Side-chain substitutions in a minibinder against LSm8

The target was the U6 snRNA-associated Sm-like protein LSm8 from Eumetazoa, a subunit of the protein ring that binds U6 spliceosomal RNA. Its site was a largely hydrophobic surface, made of beta strands with one edge open for pairing and bordered by helices and loops.

Target sequence: MSTALESYINRTVAIITSDGRMIVGTLKGFDQTINLILDESHERVFSSSQGVEQVVLGLYIVRGDNVAVIGEIDEETDSTLDLGNIRAEPLNSVVH

Starting design, a minibinder of 79 residues: SRERHLETMRNILREAAELMQIIAEDDGRTQRFIFIVFFDARLEDEIIQLLREEFSGASELTIRPLPGGGILVVEAVFN

A model of the two together, with the target as the first chain:
Amino acid sequence: MSTALESYINRTVAIITSDGRMIVGTLKGFDQTINLILDESHERVFSSSQGVEQVVLGLYIVRGDNVAVIGEIDEETDSTLDLGNIRAEPLNSVVH
Amino acid sequence: SRERHLETMRNILREAAELMQIIAEDDGRTQRFIFIVFFDARLEDEIIQLLREEFSGASELTIRPLPGGGILVVEAVFN
């Protein structure tokens, strides 16, 4: 557990929360309950009709009970993405 | 409920797989994604099955459970 998260320290990570938000930022710390401290963070807001909106959060804490997925972002690849052309359904819109 | 949690996790994993596919297609190169999934340890088999279903488009999928339960380290490769 701690070894896996330790490898992400000072890396740019994408967090998917249990309520379906995607938070991107630099992982600065975590504790035993997986509360995460992110720096220079933003939320990426997806829609089926528009490009990805980025909402600046800055220094942000993600509660451990709200963390569903964490992955590292390859900054070189991410910088070449055309977020304006990416379309994805928000989680709440795919539930009937 | 367990059913609601599993459906939420399915939607989360589906969106993640779709985004990884889009990223790989946009870049035009093989992309390797390593990520960690957190879940209720009692649902491990169900979450592994969801990963296999939602990441069926990946050319490689490796799922490694961590000791103690409730955490999977996943590697997905898209070509």
């Amino acid at each position: 557990m701690s070894t896996a998260l330790e490898s992400y320290i000072n890396r740019t990570v994408a967090i998917i929360t249990s309520d379906g938000r995607m938070i991107v930022g630099t992982l600065k710390g975590f504790d035993q309950t997986i509360n995460l401290i992110l720096d220079e963070s933003h939320e990426r807001v997806f829609s089926s009709s528009q490009g990805v909106e980025q909402v600046v959060l800055g220094l942000y804490i993600v509660r451990g009970d709200n963390v569903a997925v964490i992955g590292e972002i390859d900054e070189e690849t991410d910088s070449t993405l055309d977020l304006g052309n990416i379309r994805a359904e928000p989680l709440n819109s795919v539930v009937h | 409920s367990r059913e609601r949690h599993l459906e939420t996790m399915r939607n989360i994993l589906r969106e993640a797989a779709e985004l990884m596919q889009i990223i790989a297609e946009d870049d035009g190169r093989t992309q390797r994604f390593i990520f960690i999934v957190f879940f209720d340890a009692r649902l491990e088999d169900e979450i592994i099955q969801l990963l296999r279903e939602e990441f069926s488009g990946a050319s490689e999928l490796t799922i490694r459970p961590l000791p103690g339960g409730g955490i999977l380290v996943v590697e997905a490769v898209f070509n």

In the starting model, the binder's first strand ran along the target's strand edge, with backbone hydrogen bonds joining binder Ile36 to target Ile70 and binder Phe38 to target Ala68. The binder's first helix covered a neighboring surface that included target Ile16, Phe46, Leu81, Ile86 and Leu91.

All structures were predicted, and each effect came from comparing modelled interfaces, with nothing measured. Every variant was made from the best design so far and judged against it, and substitutions always refer to the binder.

1. The substitution p.Ile12His, in the first helix, was predicted to impair binding. Isoleucine had rested against target Ile16, Ser18 and Leu91, whereas with histidine the binder could not be placed reliably. A flat, polar ring probably made a poor replacement for a branched hydrocarbon in these mostly nonpolar surroundings.

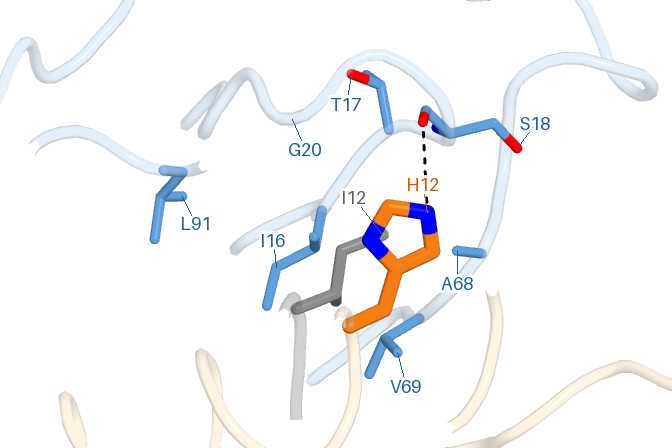
Close-up of p.Ile12His, with the old side chain in gray, the new one in orange, and target residues including Ile16, Ser18 and Leu91 in blue. Throughout, dashed lines are the polar contacts of just the one model drawn; the text goes by what most predictions agree on, which may be fewer bonds.

2. With p.Val37Leu, in the first strand, the modelled interaction got weaker. Valine had only grazed target Ala68 and Val69, and the variant gave no dependable complex, so the contacts explained little. Valine's branching close to the backbone suits a beta strand, and leucine may have supported the pairing strand less well.

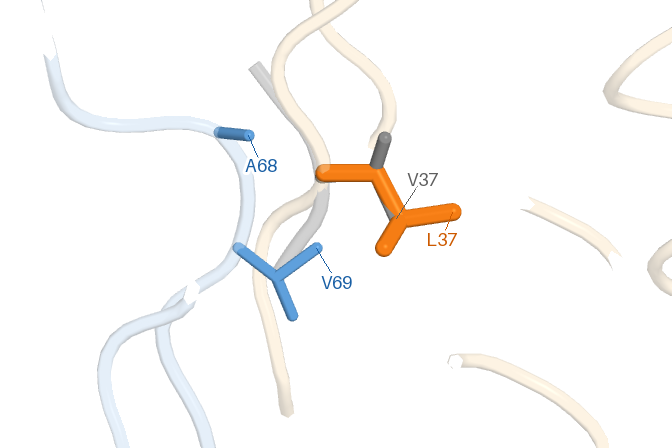
The substitution p.Val37Leu beside target Ala68 and Val69.

3. On the same strand, p.Phe35Tyr was computed to be unfavorable. The phenylalanine ring had lain against target Val69, and adding a hydroxyl left the binder's position uncertain. That group may have lacked room, or been shielded from water without finding a hydrogen-bond partner.

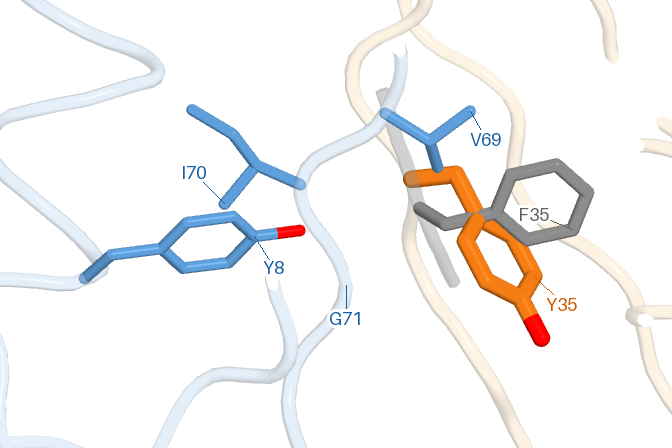
View of p.Phe35Tyr with target Tyr8, Val69, Ile70 and Gly71.

4. Predicted binding stayed about the same with p.Asn11Val, in the first helix. Asparagine and valine both leaned on target Val94, so making this contact more hydrophobic apparently added little. The substitution was not carried forward.

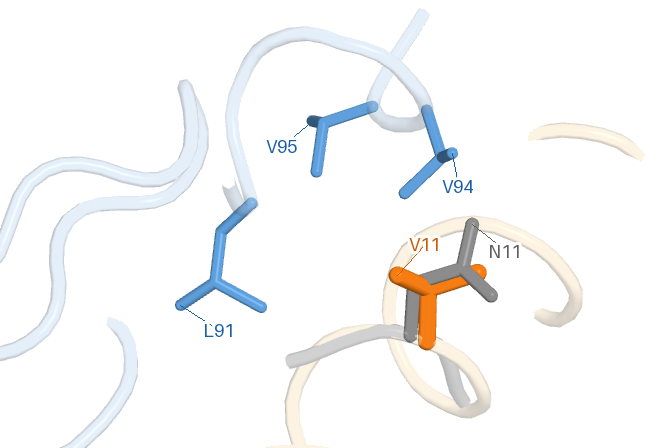
The substitution p.Asn11Val near target Leu91, Val94 and Val95.

5. The first-strand substitution p.Phe38Glu weakened the modelled interaction. Besides its backbone hydrogen bond, phenylalanine had nestled among target Met1, Ile34, Val67, Ala68 and Ile70. No trustworthy arrangement emerged with glutamate, whose charge would presumably be costly to bury in a hydrophobic pocket that it also filled less completely.

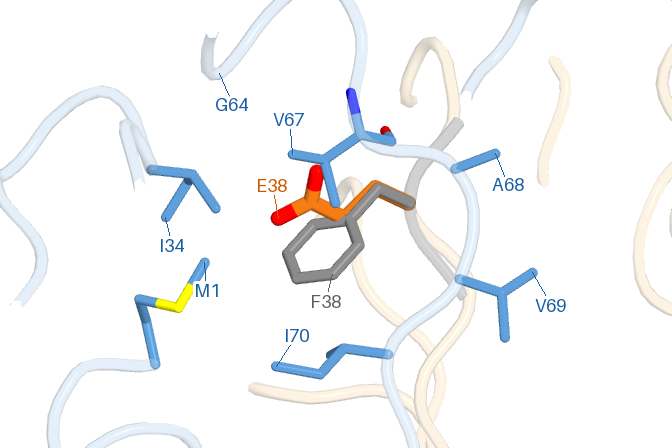
The p.Phe38Glu variant laid onto the earlier design's pose, with target Met1, Ile34, Val67, Ala68 and Ile70.

6. In the first helix, p.Leu13Gly was predicted to impair binding. Leucine had made only glancing contact with target Val69, yet without it the binder had no well-defined position on the target. Glycine both removes side-chain packing and tends to loosen helices, so the cost may have arisen within the binder's own fold.

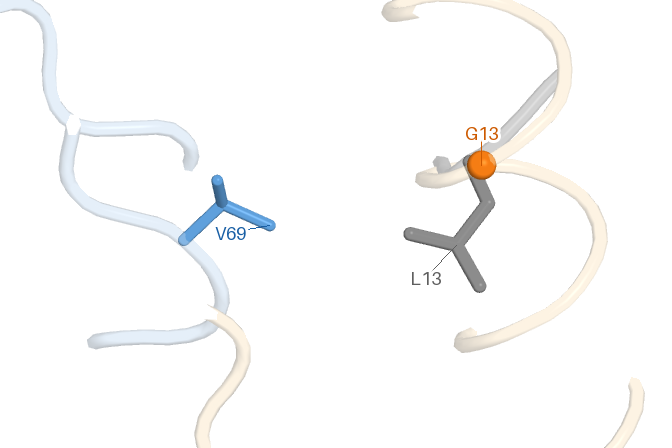
The p.Leu13Gly variant superimposed on the earlier design's pose, next to target Val69.

7. At the same position, p.Leu13Glu was computed to be unfavorable. Leucine's light touch on target Val69 gave way to a complex too uncertain to interpret. Glutamate is much more at home in a helix than glycine, which suggested that helix formation alone was not enough and that leucine's hydrophobic bulk mattered.

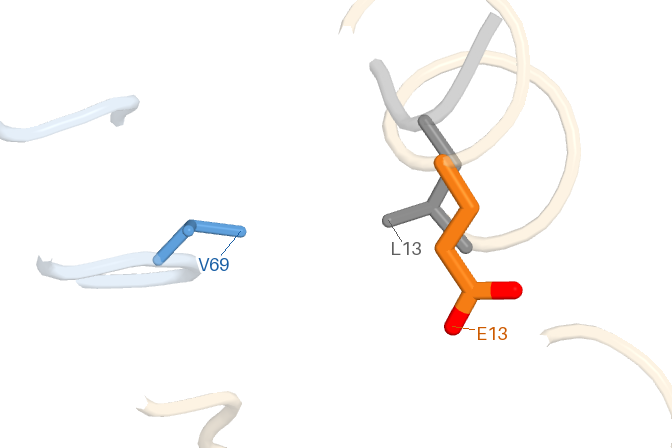
Close-up of p.Leu13Glu and target Val69.

8. The modelled interaction became weaker with p.Ile12Leu, in the first helix. Isoleucine had fitted against target Ile16, Ser18 and Leu91, but its isomer yielded no reliable binding geometry. The two residues share their size and nonpolar character and differ in where they branch, so this spot seemed to be sensitive to shape.

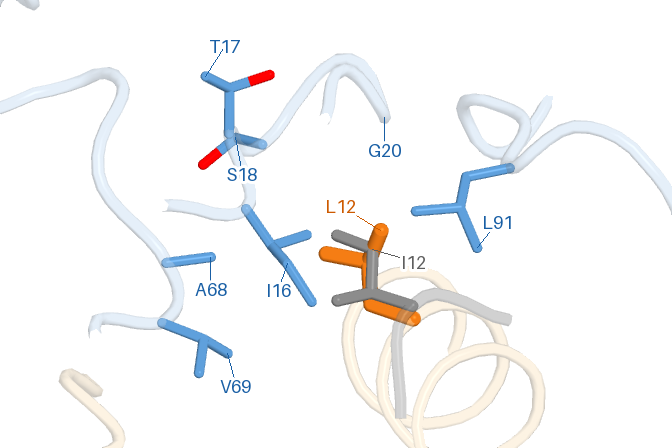
The substitution p.Ile12Leu among target Ile16, Ser18, Ala68 and Leu91.

9. Introducing a positive charge into the first helix with p.Leu13Lys was predicted to impair binding. Leucine had just brushed target Val69, and the lysine variant could not be positioned with confidence. Since glycine and both charges fared poorly, the simplest inference was a need for a nonpolar side chain, perhaps to brace the helix against the rest of the binder.

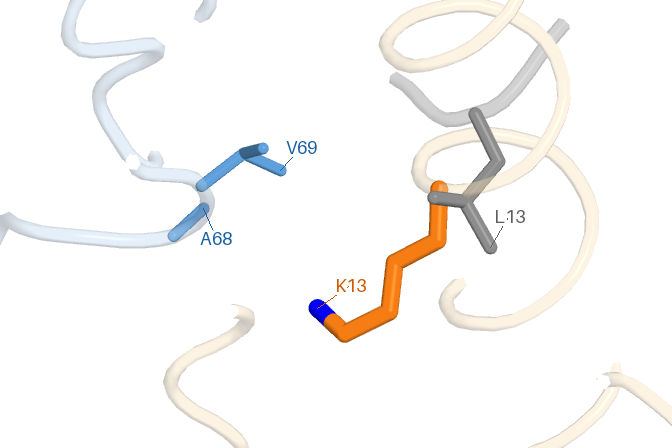
View of p.Leu13Lys with target Ala68 and Val69.

10. In a binder loop, p.Leu66Phe made the modelled interaction weaker. Leucine had sat against target Met1, while phenylalanine left the arrangement of the two chains in doubt. The larger, more rigid ring may have fitted badly, although that contact alone did not establish a cause.

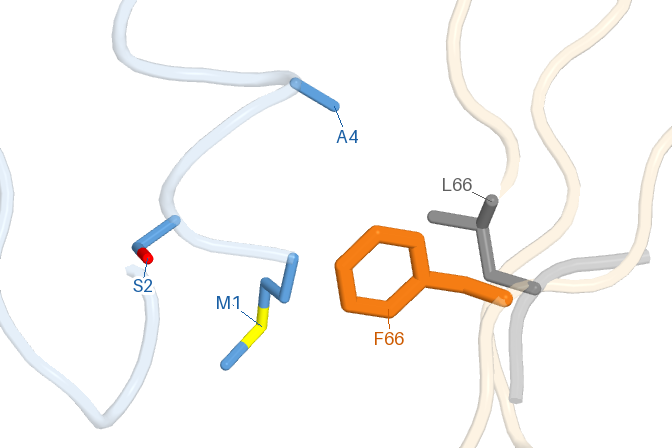
The substitution p.Leu66Phe beside target Met1, Ser2 and Ala4.

11. The first-helix substitution p.Asn11Ser was computed to be roughly neutral. Where asparagine had pressed on target Val94, the shorter serine only skimmed Leu91 and Val94, and binder Phe38 also lost its contact with target Met1. Together with the valine result, this suggested that little depended on the side chain at position 11. Asparagine was kept.

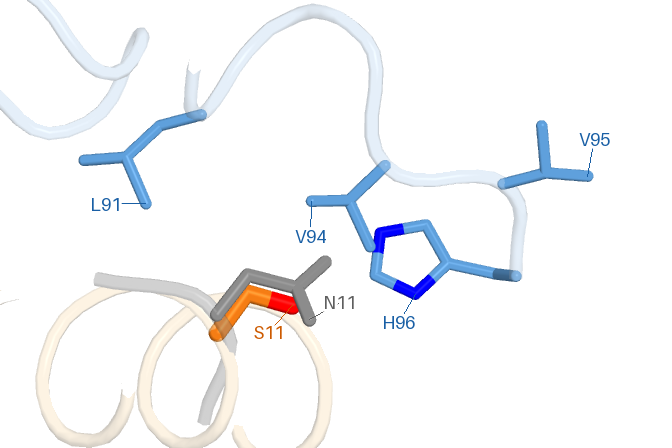
Close-up of p.Asn11Ser with target Leu91, Val94, Val95 and His96.

12. Binding was predicted to be impaired by p.Ala16Trp, in the first helix. Alanine had been just within reach of target Ile16, and tryptophan produced no convincing complex. A faint contact need not mean spare room: the small residue probably let the helix lie close to the target in a way that a bulky indole could not.

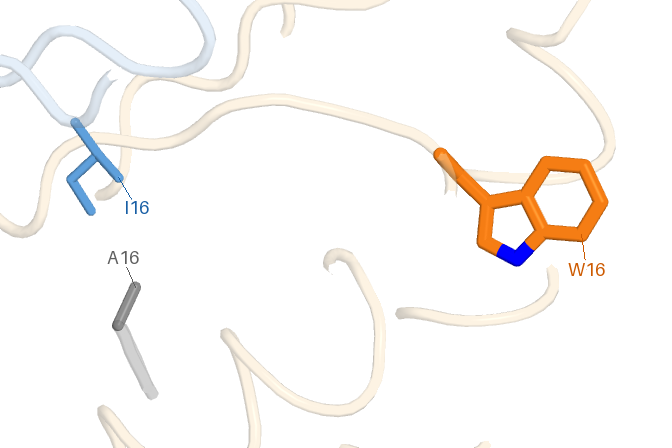
The p.Ala16Trp variant overlaid on the earlier design's pose, beside target Ile16.

13. With p.Ile71Val, in the binder's third strand, the modelled interaction was essentially unchanged. Valine preserved the contact that isoleucine had made with target Met1, so the extra carbon appeared dispensable. The starting design remained the best design so far.

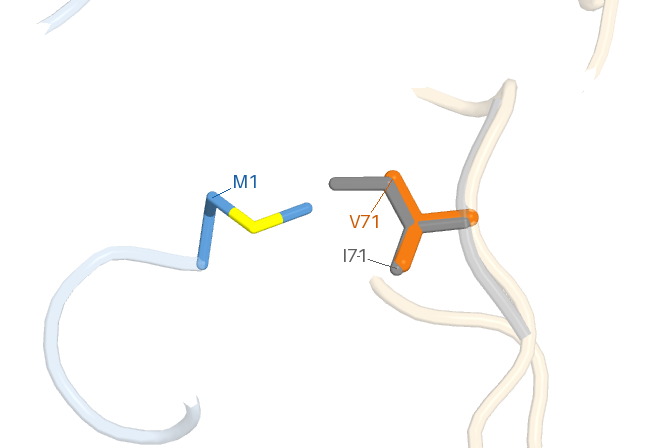
The substitution p.Ile71Val next to target Met1.

14. In the first helix, p.Ile12Trp was computed to be unfavorable. Isoleucine had tucked against target Ile16, Ser18 and Leu91, but no contacts could be assigned securely for tryptophan. Its double ring was probably too large, consistent with the narrow shape preference implied by histidine and leucine.

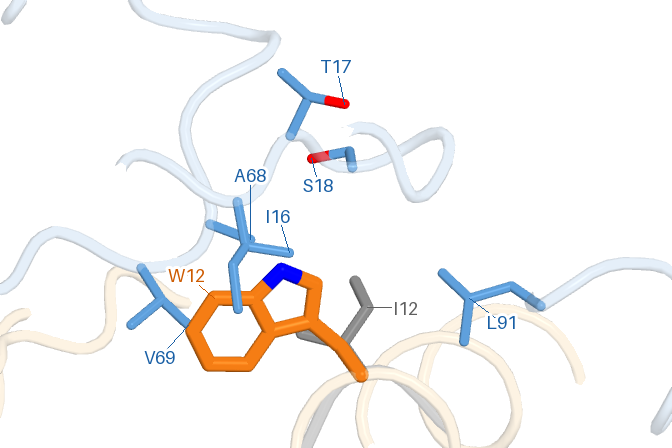
The p.Ile12Trp variant laid onto the earlier design's pose, with target Ile16, Ser18 and Leu91.

15. In the first strand, p.Ile36Met was predicted to improve binding. Methionine retained isoleucine's contacts with target Tyr8 and Ile70, along with the backbone hydrogen bond to Ile70, and also reached Ala4 and Leu5 in the target's N-terminal helix. Its longer, flexible, nonpolar chain probably filled the space between that helix and the strand more fully. Contacts from binder Asn11 to target Val94 and from binder Phe38 to target Met1 dropped away, apparently at little cost. This variant became the best design so far.

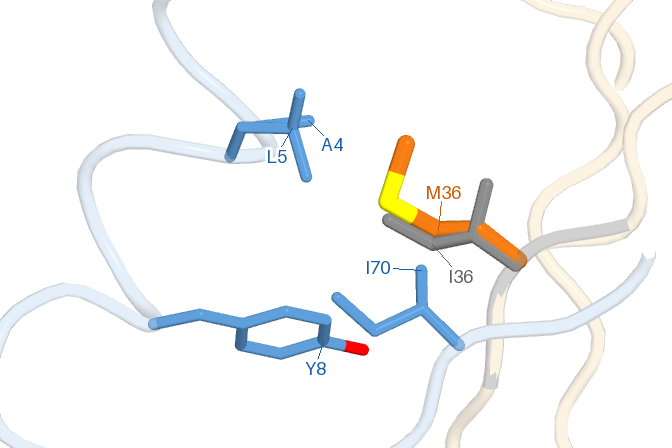
View of p.Ile36Met with target Ala4, Leu5, Tyr8 and Ile70.

16. Added to the design carrying Met36, p.Ile12Thr made the modelled interaction far weaker. In that design, the helix's isoleucine had touched target Ile16 and Ser18; with threonine, the binder's placement was unresolved. Threonine branches as isoleucine does but is shorter and carries a hydroxyl, so the position seemed to need isoleucine's size and nonpolar surface as well as its branching. Ile12 was retained.

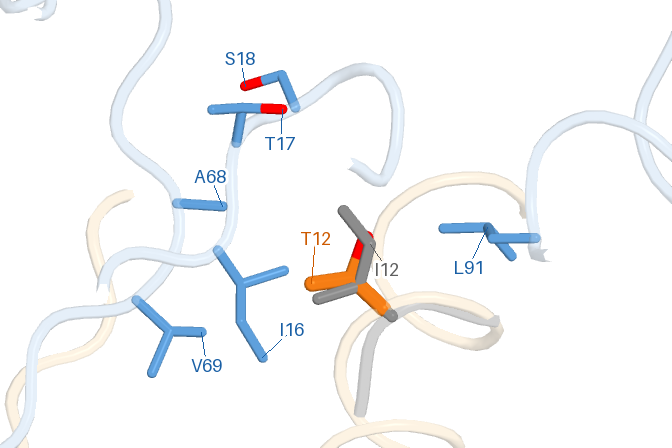
Close-up of p.Ile12Thr among target Ile16, Ser18, Ala68 and Leu91.

17. Added to the design carrying Met36, p.Glu15Phe made the modelled interaction far stronger. Glutamate, in the first helix, had rested only on target Leu91, whereas phenylalanine engaged Ile16, Phe46 and Leu91. Nearby, binder Ile12 regained its contact with target Leu91. The likely explanation was that a charge had been removed from a hydrophobic patch and replaced by a ring broad enough to cover it. The substitution was carried forward.

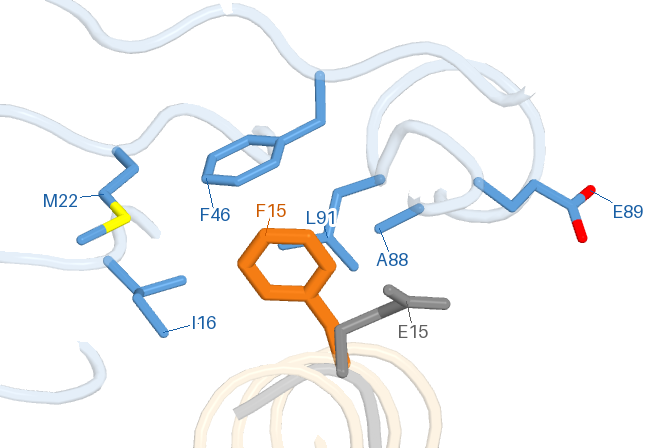
The substitution p.Glu15Phe with target Ile16, Met22, Phe46 and Leu91.

The best design overall carried p.Glu15Phe/p.Ile36Met. Its modelled interaction was far stronger than that of the starting design, and its interface was predicted with confidence.

Final sequence: SRERHLETMRNILRFAAELMQIIAEDDGRTQRFIFMVFFDARLEDEIIQLLREEFSGASELTIRPLPGGGILVVEAVFN

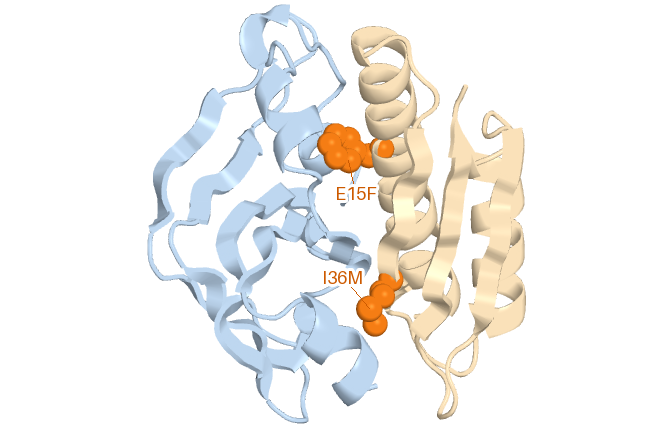
The whole final complex, with the target in pale blue, the binder in pale orange and the side chains of p.Glu15Phe/p.Ile36Met as orange spheres.

Against this target, the predictions favored a binder strand paired with the backbone of target Ala68 and Ile70 and lined with nonpolar side chains. Binder position 36 did better with a flexible methionine that reached the target's N-terminal helix, and position 38 with phenylalanine in the pocket around target Ile34 and Val67. On the same strand, Phe35 was preferred to tyrosine and Val37 to leucine.

On the binder's first helix, the predictions favored an aromatic ring at position 15, facing target Ile16, Phe46 and Leu91, and isoleucine at position 12 over every alternative tried. Hydrophobic Leu13 and small Ala16 were also preferred, despite their slight contact with the target. Farther along, binder Leu19 met target Met22 and Phe46, binder Ile22 met target Ile86, and binder Ile23 and Asp26 met target Leu81, though none of these positions was varied. Binder positions 11 and 71 tolerated the modest changes tried.

The changes to avoid, according to the predictions, were a charge at binder position 13 or 38, glycine at 13, tryptophan at 12 or 16, and phenylalanine in place of Leu66. Added hydrophobicity was computed to help only where the side chain also appeared to suit the shape of the surface it faced.